# Designing a minibinder against a Kentron nucleotidyltransferase

A proline, its rigid ring set in a loop just ahead of a helix, marked the centre of the binding site. It belonged to the target, a predicted nucleotidyltransferase from unclassified *Candidatus* Kentron.

Target sequence: MPSGCVNEYNFAMPTLLPQPYLSRLRQLLAAHAPDAEVWAYGSRVKGSANDTSDLDLVLRDPEDPTRPQKNLPRLTSEIADSTIPILVDVLDWARLPKGFRDEIRKAYVVISPTSHEAELIHGP

Starting minibinder, 88 residues: QKIFLSPEEKTEIIFQLNNAIIVIEFKRLLKQKKRNLEERYHKLLAEKPSEEIKKEFKAKLKAIEKFEEFLDNELFEIVQKIIDTLNQ

This is the structural model for those sequences.
């Protein structure tokens, strides 16, 4: 059985969003939620999406998934004010019911760099 | 006859009550998402009638309604866990 495959290099991510917009989204995520692991789920992950479909994201604290995300409203506002041309729906893992979390776990892609990967990007 | 709760029983009940709050808050979010979906697709279909867009609307609506049923079941399970803790 597939293990819920996480693409560490994100090379399979072009199907989620065109690269300029995906790069901008990652910049916003790194700026406003640097300690969160960000999962994409929903139609764009399951292959049932078209170019106008929403992008569904959830922010998750990898050290303690029950810990709420403090900057979610600011992040949501910054994404809405950006040049990204589709609706990006952002939820907080800590505020999801168990049944919803279980459904997301069936098919997701990790799109944010980890804290370690973020340090390498900004390193010397 | 159980008159007092142990610290462990009290902690479990509070945990389950917090889970219930999460479910109730998410049910309200889903109702708002359903209204927003209906409004968005009503406008879209009035401007550009399309069977593809209509099919997309129906699929998204069905997914929300199916998850509302899931949440009803999850809330029932939470209540049952509280009852079980009170009955040991």
């Amino acid at each position: 059985m597939p293990s819920g495959c996480v693409n560490e290099y994100n090379f399979a991510m072009p199907t989620l969003l065109p690269q300029p917009y995906l790069s901008r989204l990652r910049q916003l995520l790194a700026a406003h939620a640097p300690d969160a692991e960000v999962w994409a789920y929903g139609s764009r992950v399951k292959g049932s999406a078209n170019d106008t479909s929403d992008l569904d994201l959830v922010l998750r604290d990898p050290e303690d998934p029950t810990r709420p995300q403090k900057n979610l409203p600011r992040l949501t506002s910054e994404i809405a004010d950006s040049t990204i041309p589709i609706l990006v729906d952002v939820l907080d893992w800590a505020r999801l019911p168990k049944g919803f979390r279980d459904e997301i776990r069936k098919a997701y892609v990790v799109i944010s760099p980890t804290s370690h990967e973020a340090e390498l990007i900004h390193g010397p | 006859q159980k008159i007092f709760l142990s610290p462990e029983e009290k902690t479990e009940i509070i945990f389950q009550l917090n889970n219930a709050i999460i479910v109730i808050e998410f049910k309200r979010l889903l109702k708002q998402k359903k209204r927003n979906l209906e409004e968005r697709y009503h406008k879209l279909l009035a401007e550009k009638p399309s069977e593809e867009i209509k099919k997309e609307f129906k699929a998204k609506l069905k997914a929300i309604e199916k998850f509302e049923e899931f949440l009803d079941n999850e809330l029932f399970e939470i209540v049952q866990k509280i009852i079980d803790t009170l009955n040991q």

All structures and effects of sequence changes described here were computed, not measured.

That proline was target P97. From the binder's first helix, I22, V23 and F26 gathered around it, while E25, K33 and R40 formed salt bridges with target R95, D89 and D54, respectively. From the second helix, F67, L71 and E74 met the target between P97 and F100. Each mutant was made from, and compared with, the best design so far, called the incumbent. Changes always refer to binder residues.

## 1. I22A, R40V, F67A

Together, I22A, R40V and F67A were predicted to be severely damaging. I22 had rested against target R95, L96 and P97, R40 had paired with target D54, and F67 had covered target G99 and F100. The mutant had no reliable placement, plausibly because it gave up both nonpolar surface and a charge pair.

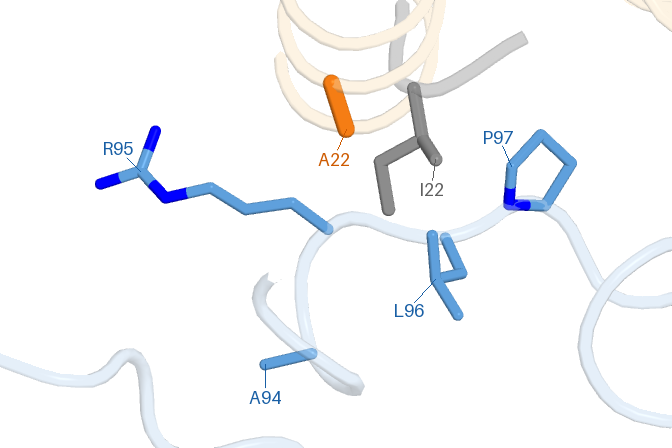
I22A near target A94, R95, L96 and P97, with the old side chain gray, the new one orange and target residues blue. Only one of the repeated predictions is pictured each time, with dashes for its possible hydrogen bonds; the text goes by what most predictions agree on, which may be fewer bonds.

## 2. V23T, H42S

The V23T, H42S mutant was less likely to bind, by the model. V23 had touched target P97, whereas H42 had no consistent partner. Threonine resembles valine in shape but replaces a methyl with a hydroxyl, which may suit a nonpolar ring poorly. The mutant's pose was too uncertain to check this.

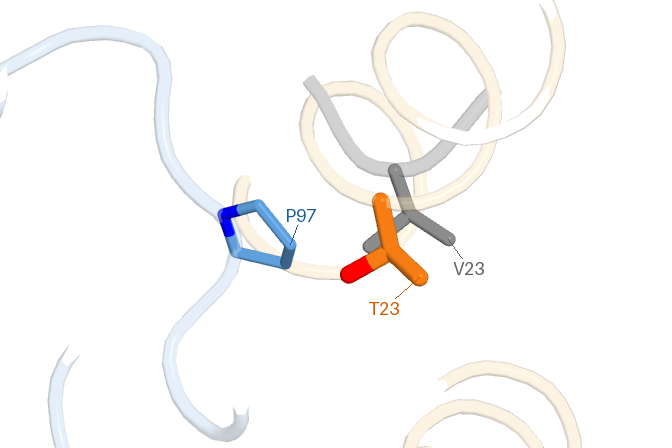
V23T beside target P97.

## 3. K60H, L71I, E74Y

Combining K60H, L71I and E74Y was predicted to weaken binding greatly. K60 had lacked a stable contact, but L71 had leaned on target P97 and E74 had hydrogen-bonded to the backbone of target K98 and G99. A carboxylate suits the exposed amide groups at the start of a helix, and tyrosine probably could not substitute. No dependable complex emerged.

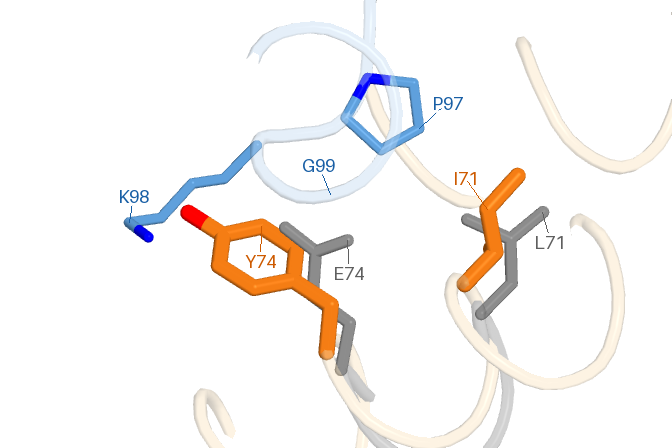
E74Y and L71I, laid onto the earlier pose, with target P97, K98 and G99.

## 4. E25K, F26L, E74K

E25K, F26L and E74K were jointly predicted to be highly deleterious. F26 had nestled among target L91, L96, P97 and F100, a hydrophobic patch that leucine might fill less well. The lysines reversed the charges facing target R95 and the K98–G99 backbone. Any of these could explain why the binder no longer docked convincingly.

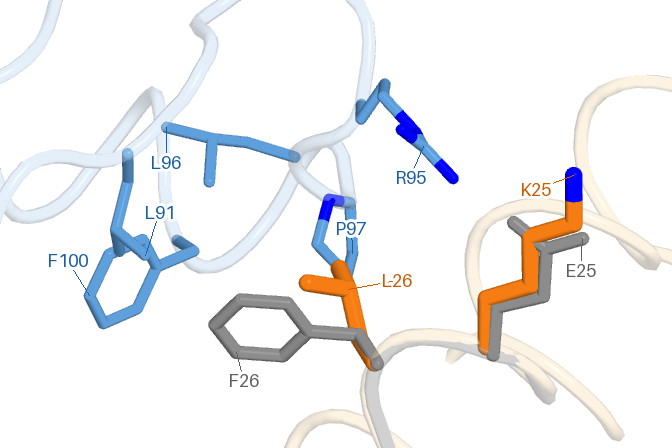
F26L and E25K, superimposed on the earlier pose, with target L91, R95, L96, P97 and F100.

## 5. E52P, E74R

With E52P and E74R, the design was far less likely to bind, by the model, and its position became uncertain. Arginine's side chain cannot accept hydrogen bonds from the target's K98–G99 backbone as glutamate's can. E52 had held no lasting contact, although proline there could have disturbed the second helix.

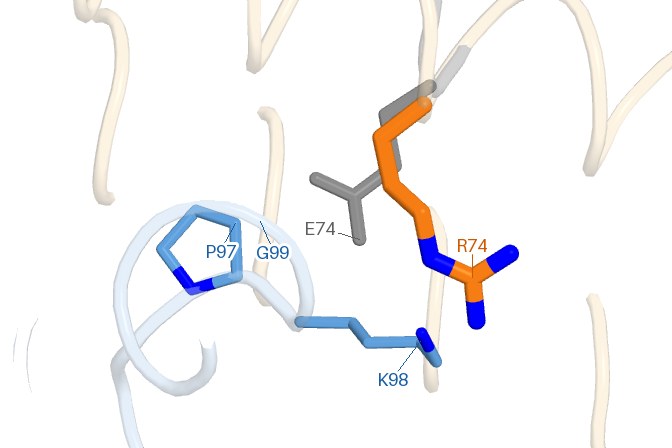
E74R, overlaid on the earlier pose, near target P97, K98 and G99.

## 6. F67Y, E74R

Pairing F67Y with E74R was predicted to be very damaging. Tyrosine added a hydroxyl to the ring that had lain on target G99 and F100, and the backbone-binding glutamate was again removed. With no trustworthy pose, and E74R shared with the previous mutant, tyrosine's own effect remained unknown.

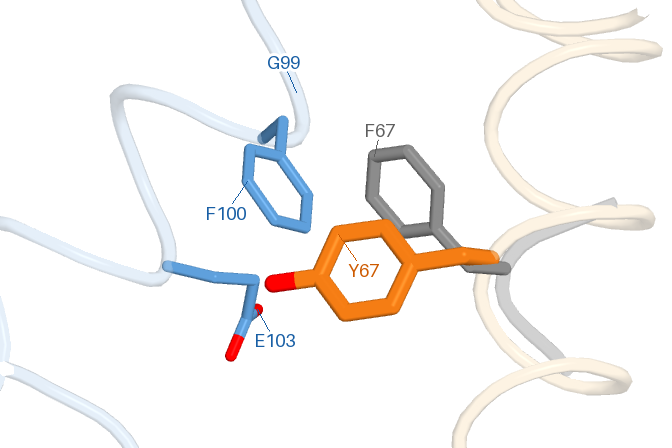
F67Y, placed on the earlier pose, with target G99, F100 and E103.

## 7. E52D, E74M

E52D with E74M was predicted to weaken binding sharply, leaving no credible pose. E52D was a conservative change outside the interface, so suspicion fell on E74M. Since methionine is uncharged, losing the hydrogen bonds to target K98 and G99 explained the results at this position better than charge repulsion alone.

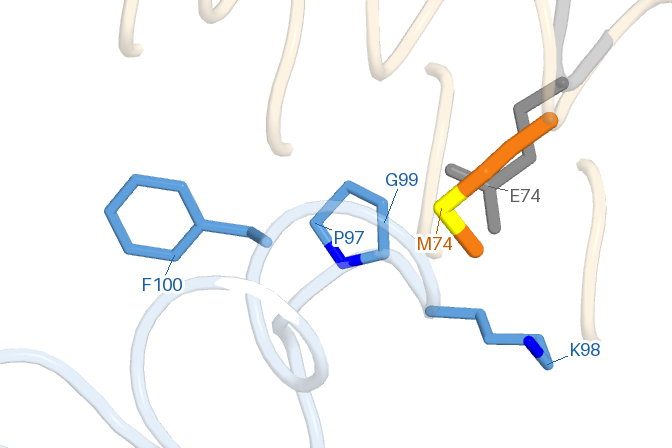
E74M, laid onto the earlier pose, beside target P97, K98, G99 and F100.

## 8. F15E, F67T, N73K

F15E, F67T and N73K were together predicted to be advantageous, and this mutant replaced the starting design as the incumbent. The smaller T67 still touched target F100 but no longer G99, so an aromatic ring was not required there. Positions 15 and 73 had no regular partner before or after. Elsewhere, binder K60 gained a salt bridge with target D54, which may have helped, but no single change could be credited.

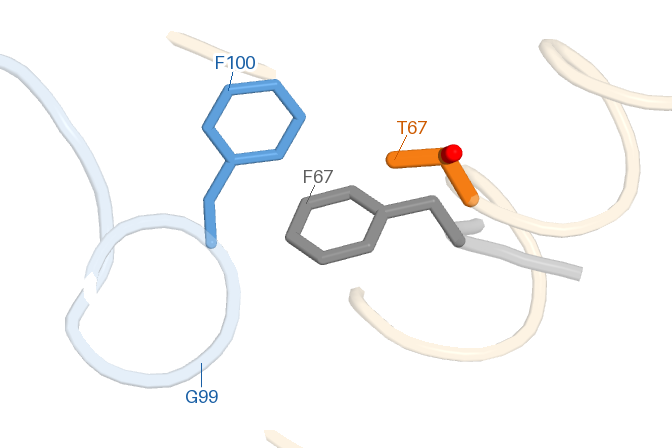
F67T next to target G99 and F100.

## 9. V23P, F26R, R40P

Introducing V23P, F26R and R40P was predicted to be strongly deleterious, and the binder could not be placed reliably. Arginine put a charge where F26 had met the target's hydrophobic patch. The prolines replaced partners of target P97 and D54 and, lacking a backbone amide hydrogen, probably disrupted the first helix too.

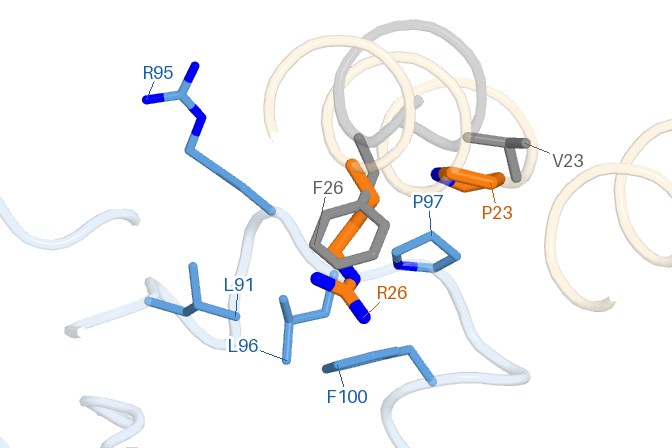
F26R and V23P, overlaid on the earlier pose, with target L91, R95, L96, P97 and F100.

## 10. F26S, K60S, E74D

By the model, F26S, K60S and E74D made binding much less likely. The serines removed the ring on the target's hydrophobic patch and the lysine paired with target D54. Aspartate kept the charge at position 74 but may have fallen short of the target backbone, a possibility the uncertain pose left open.

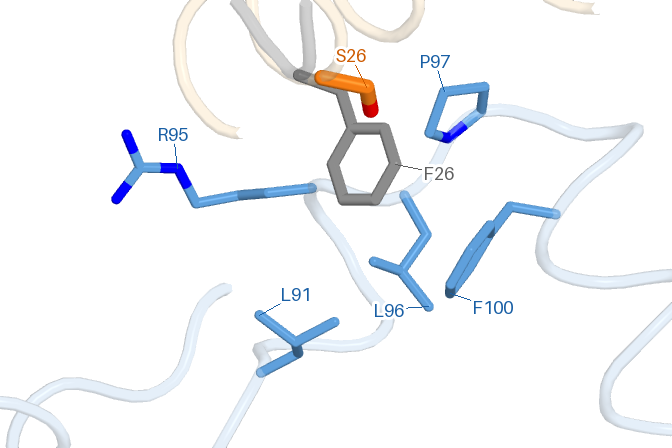
F26S, superimposed on the earlier pose, among target L91, R95, L96, P97 and F100.

## 11. V23T, L44K

V23T plus L44K was predicted to weaken binding substantially. Where valine had packed against target P97, threonine only grazed it. Position 44 had no persistent contact as either leucine or lysine, making poorer packing on the proline the likelier cause.

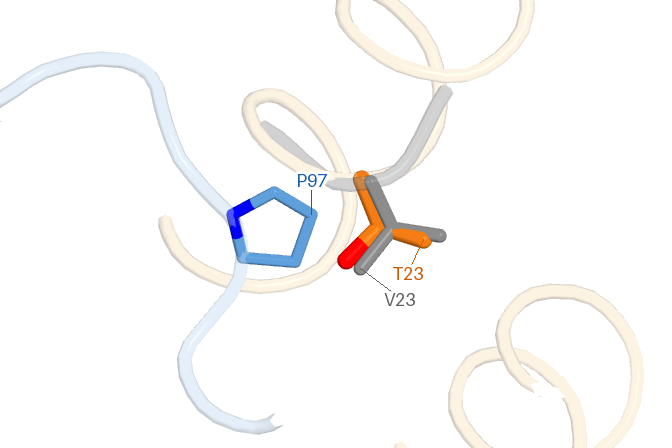
V23T and target P97.

## 12. A63E, F70M

A63E with F70M was predicted to strengthen binding greatly, and both were carried into a new incumbent. F70 had contacted target G99, whereas M70 reached F100 as well, perhaps because a flexible chain followed that surface better than a rigid ring. A63 had lacked a partner, and E63 only brushed target K46. Binder E74 gained packing against target K98, and binder K60 lost its bridge to target D54. Improved packing seemed a reasonable explanation, though neither change was tested alone.

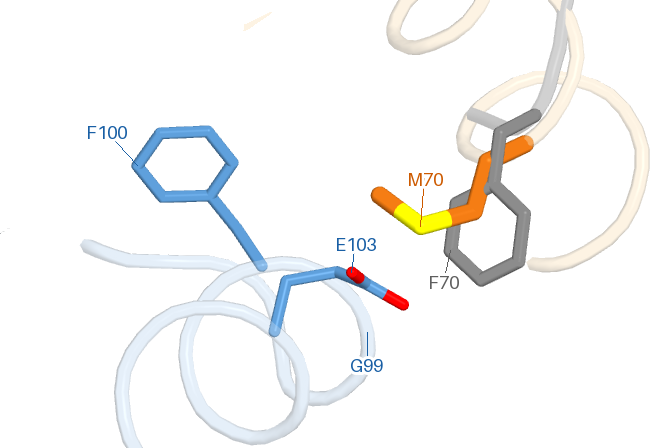
F70M with target G99, F100 and E103.

## 13. I3P, L44K

I3P and L44K were predicted to be neutral, so the incumbent stayed. Neither position 3, in a loop, nor position 44, in the first helix, engaged the target before or after. Binder K60 regained its bridge to target D54 without evident benefit. Tolerance of L44K here pointed further toward V23T as the problem in mutant 11.

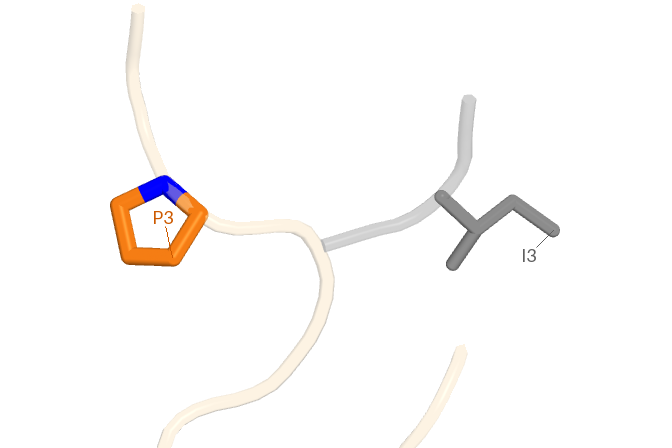
I3P, with the old binder laid onto the new pose and no target residue near enough to draw.

## 14. K34E, L45F

The K34E, L45F pair was predicted to be tolerated, with no clear gain, and was not kept. Both first-helix positions remained without steady target contacts, which probably explained why even a charge reversal mattered little. The bridge from binder K60 to target D54 appeared again, suggesting that it was largely incidental.

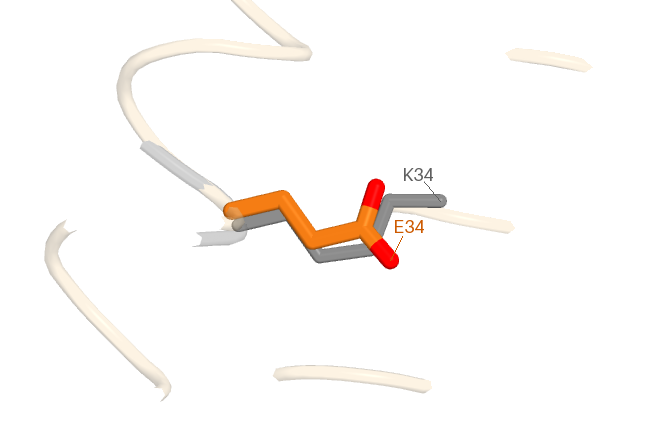
K34E, with no target residue close enough to show.

## 15. I22W, E25A

I22W and E25A were predicted to be severely damaging, and no well-defined complex resulted. Tryptophan may have been too bulky for isoleucine's place against target R95, L96 and P97, while alanine could not maintain the salt bridge to R95. The two effects could not be separated.

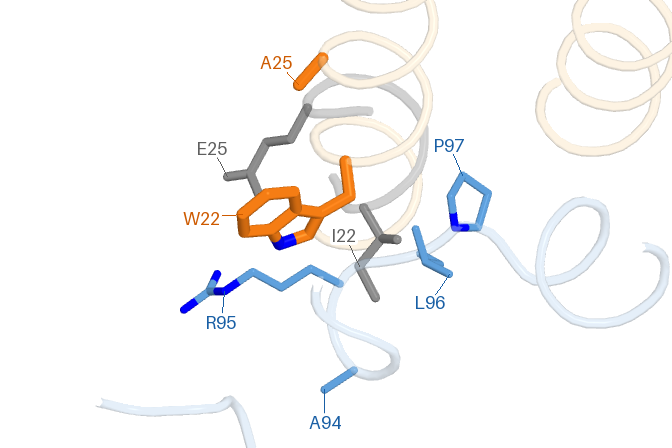
I22W and E25A beside target A94, R95, L96 and P97.

## 16. V23T, E25Y, R40E

The mutant carrying V23T, E25Y and R40E was far less likely to bind, by the model. It made a partner of target P97 more polar, removed the acid paired with target R95, and turned the partner of target D54 into a like charge. Each might have contributed to its unresolved placement.

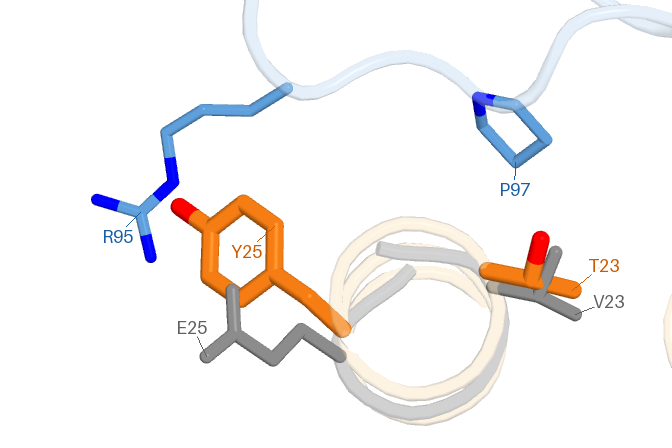
E25Y and V23T, placed on the earlier pose, with target R95 and P97.

## The best design and what the target wants

Mutant 12 was the best overall. It carried F15E, A63E, F67T, F70M and N73K, and was far more likely to bind than the starting design, by the model, with a confidently predicted interface.

Final sequence: QKIFLSPEEKTEIIEQLNNAIIVIEFKRLLKQKKRNLEERYHKLLAEKPSEEIKKEFKAKLKEIEKTEEMLDKELFEIVQKIIDTLNQ

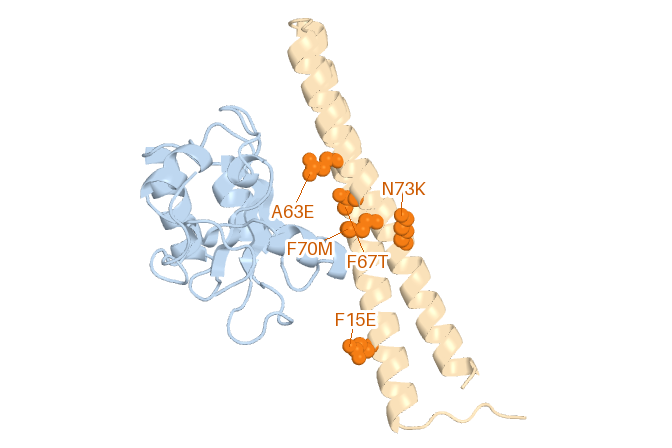
The whole final complex, with the target pale blue, the binder pale orange and side chains that differ from the start as orange spheres.

The predictions favored a nonpolar cradle around target P97, built from aliphatic I22, V23 and L71 and from aromatic F26, which also reached target L91, L96 and F100. Beside target F100, the preferred design used a small T67 and a flexible M70. Around this core, the predictions favored glutamate at binder position 74 for the target's K98–G99 backbone, an acid at 25 for target R95, and a base at 40 for target D54. Binder K33 paired with target D89 but was never varied.

They argued against replacing E74, putting polar groups at 23 or 26, greatly resizing 22, removing the charges at 25 or 40, and placing prolines in the helices. Because every mutant combined changes, these preferences remained inferences, best supported at E74 and V23.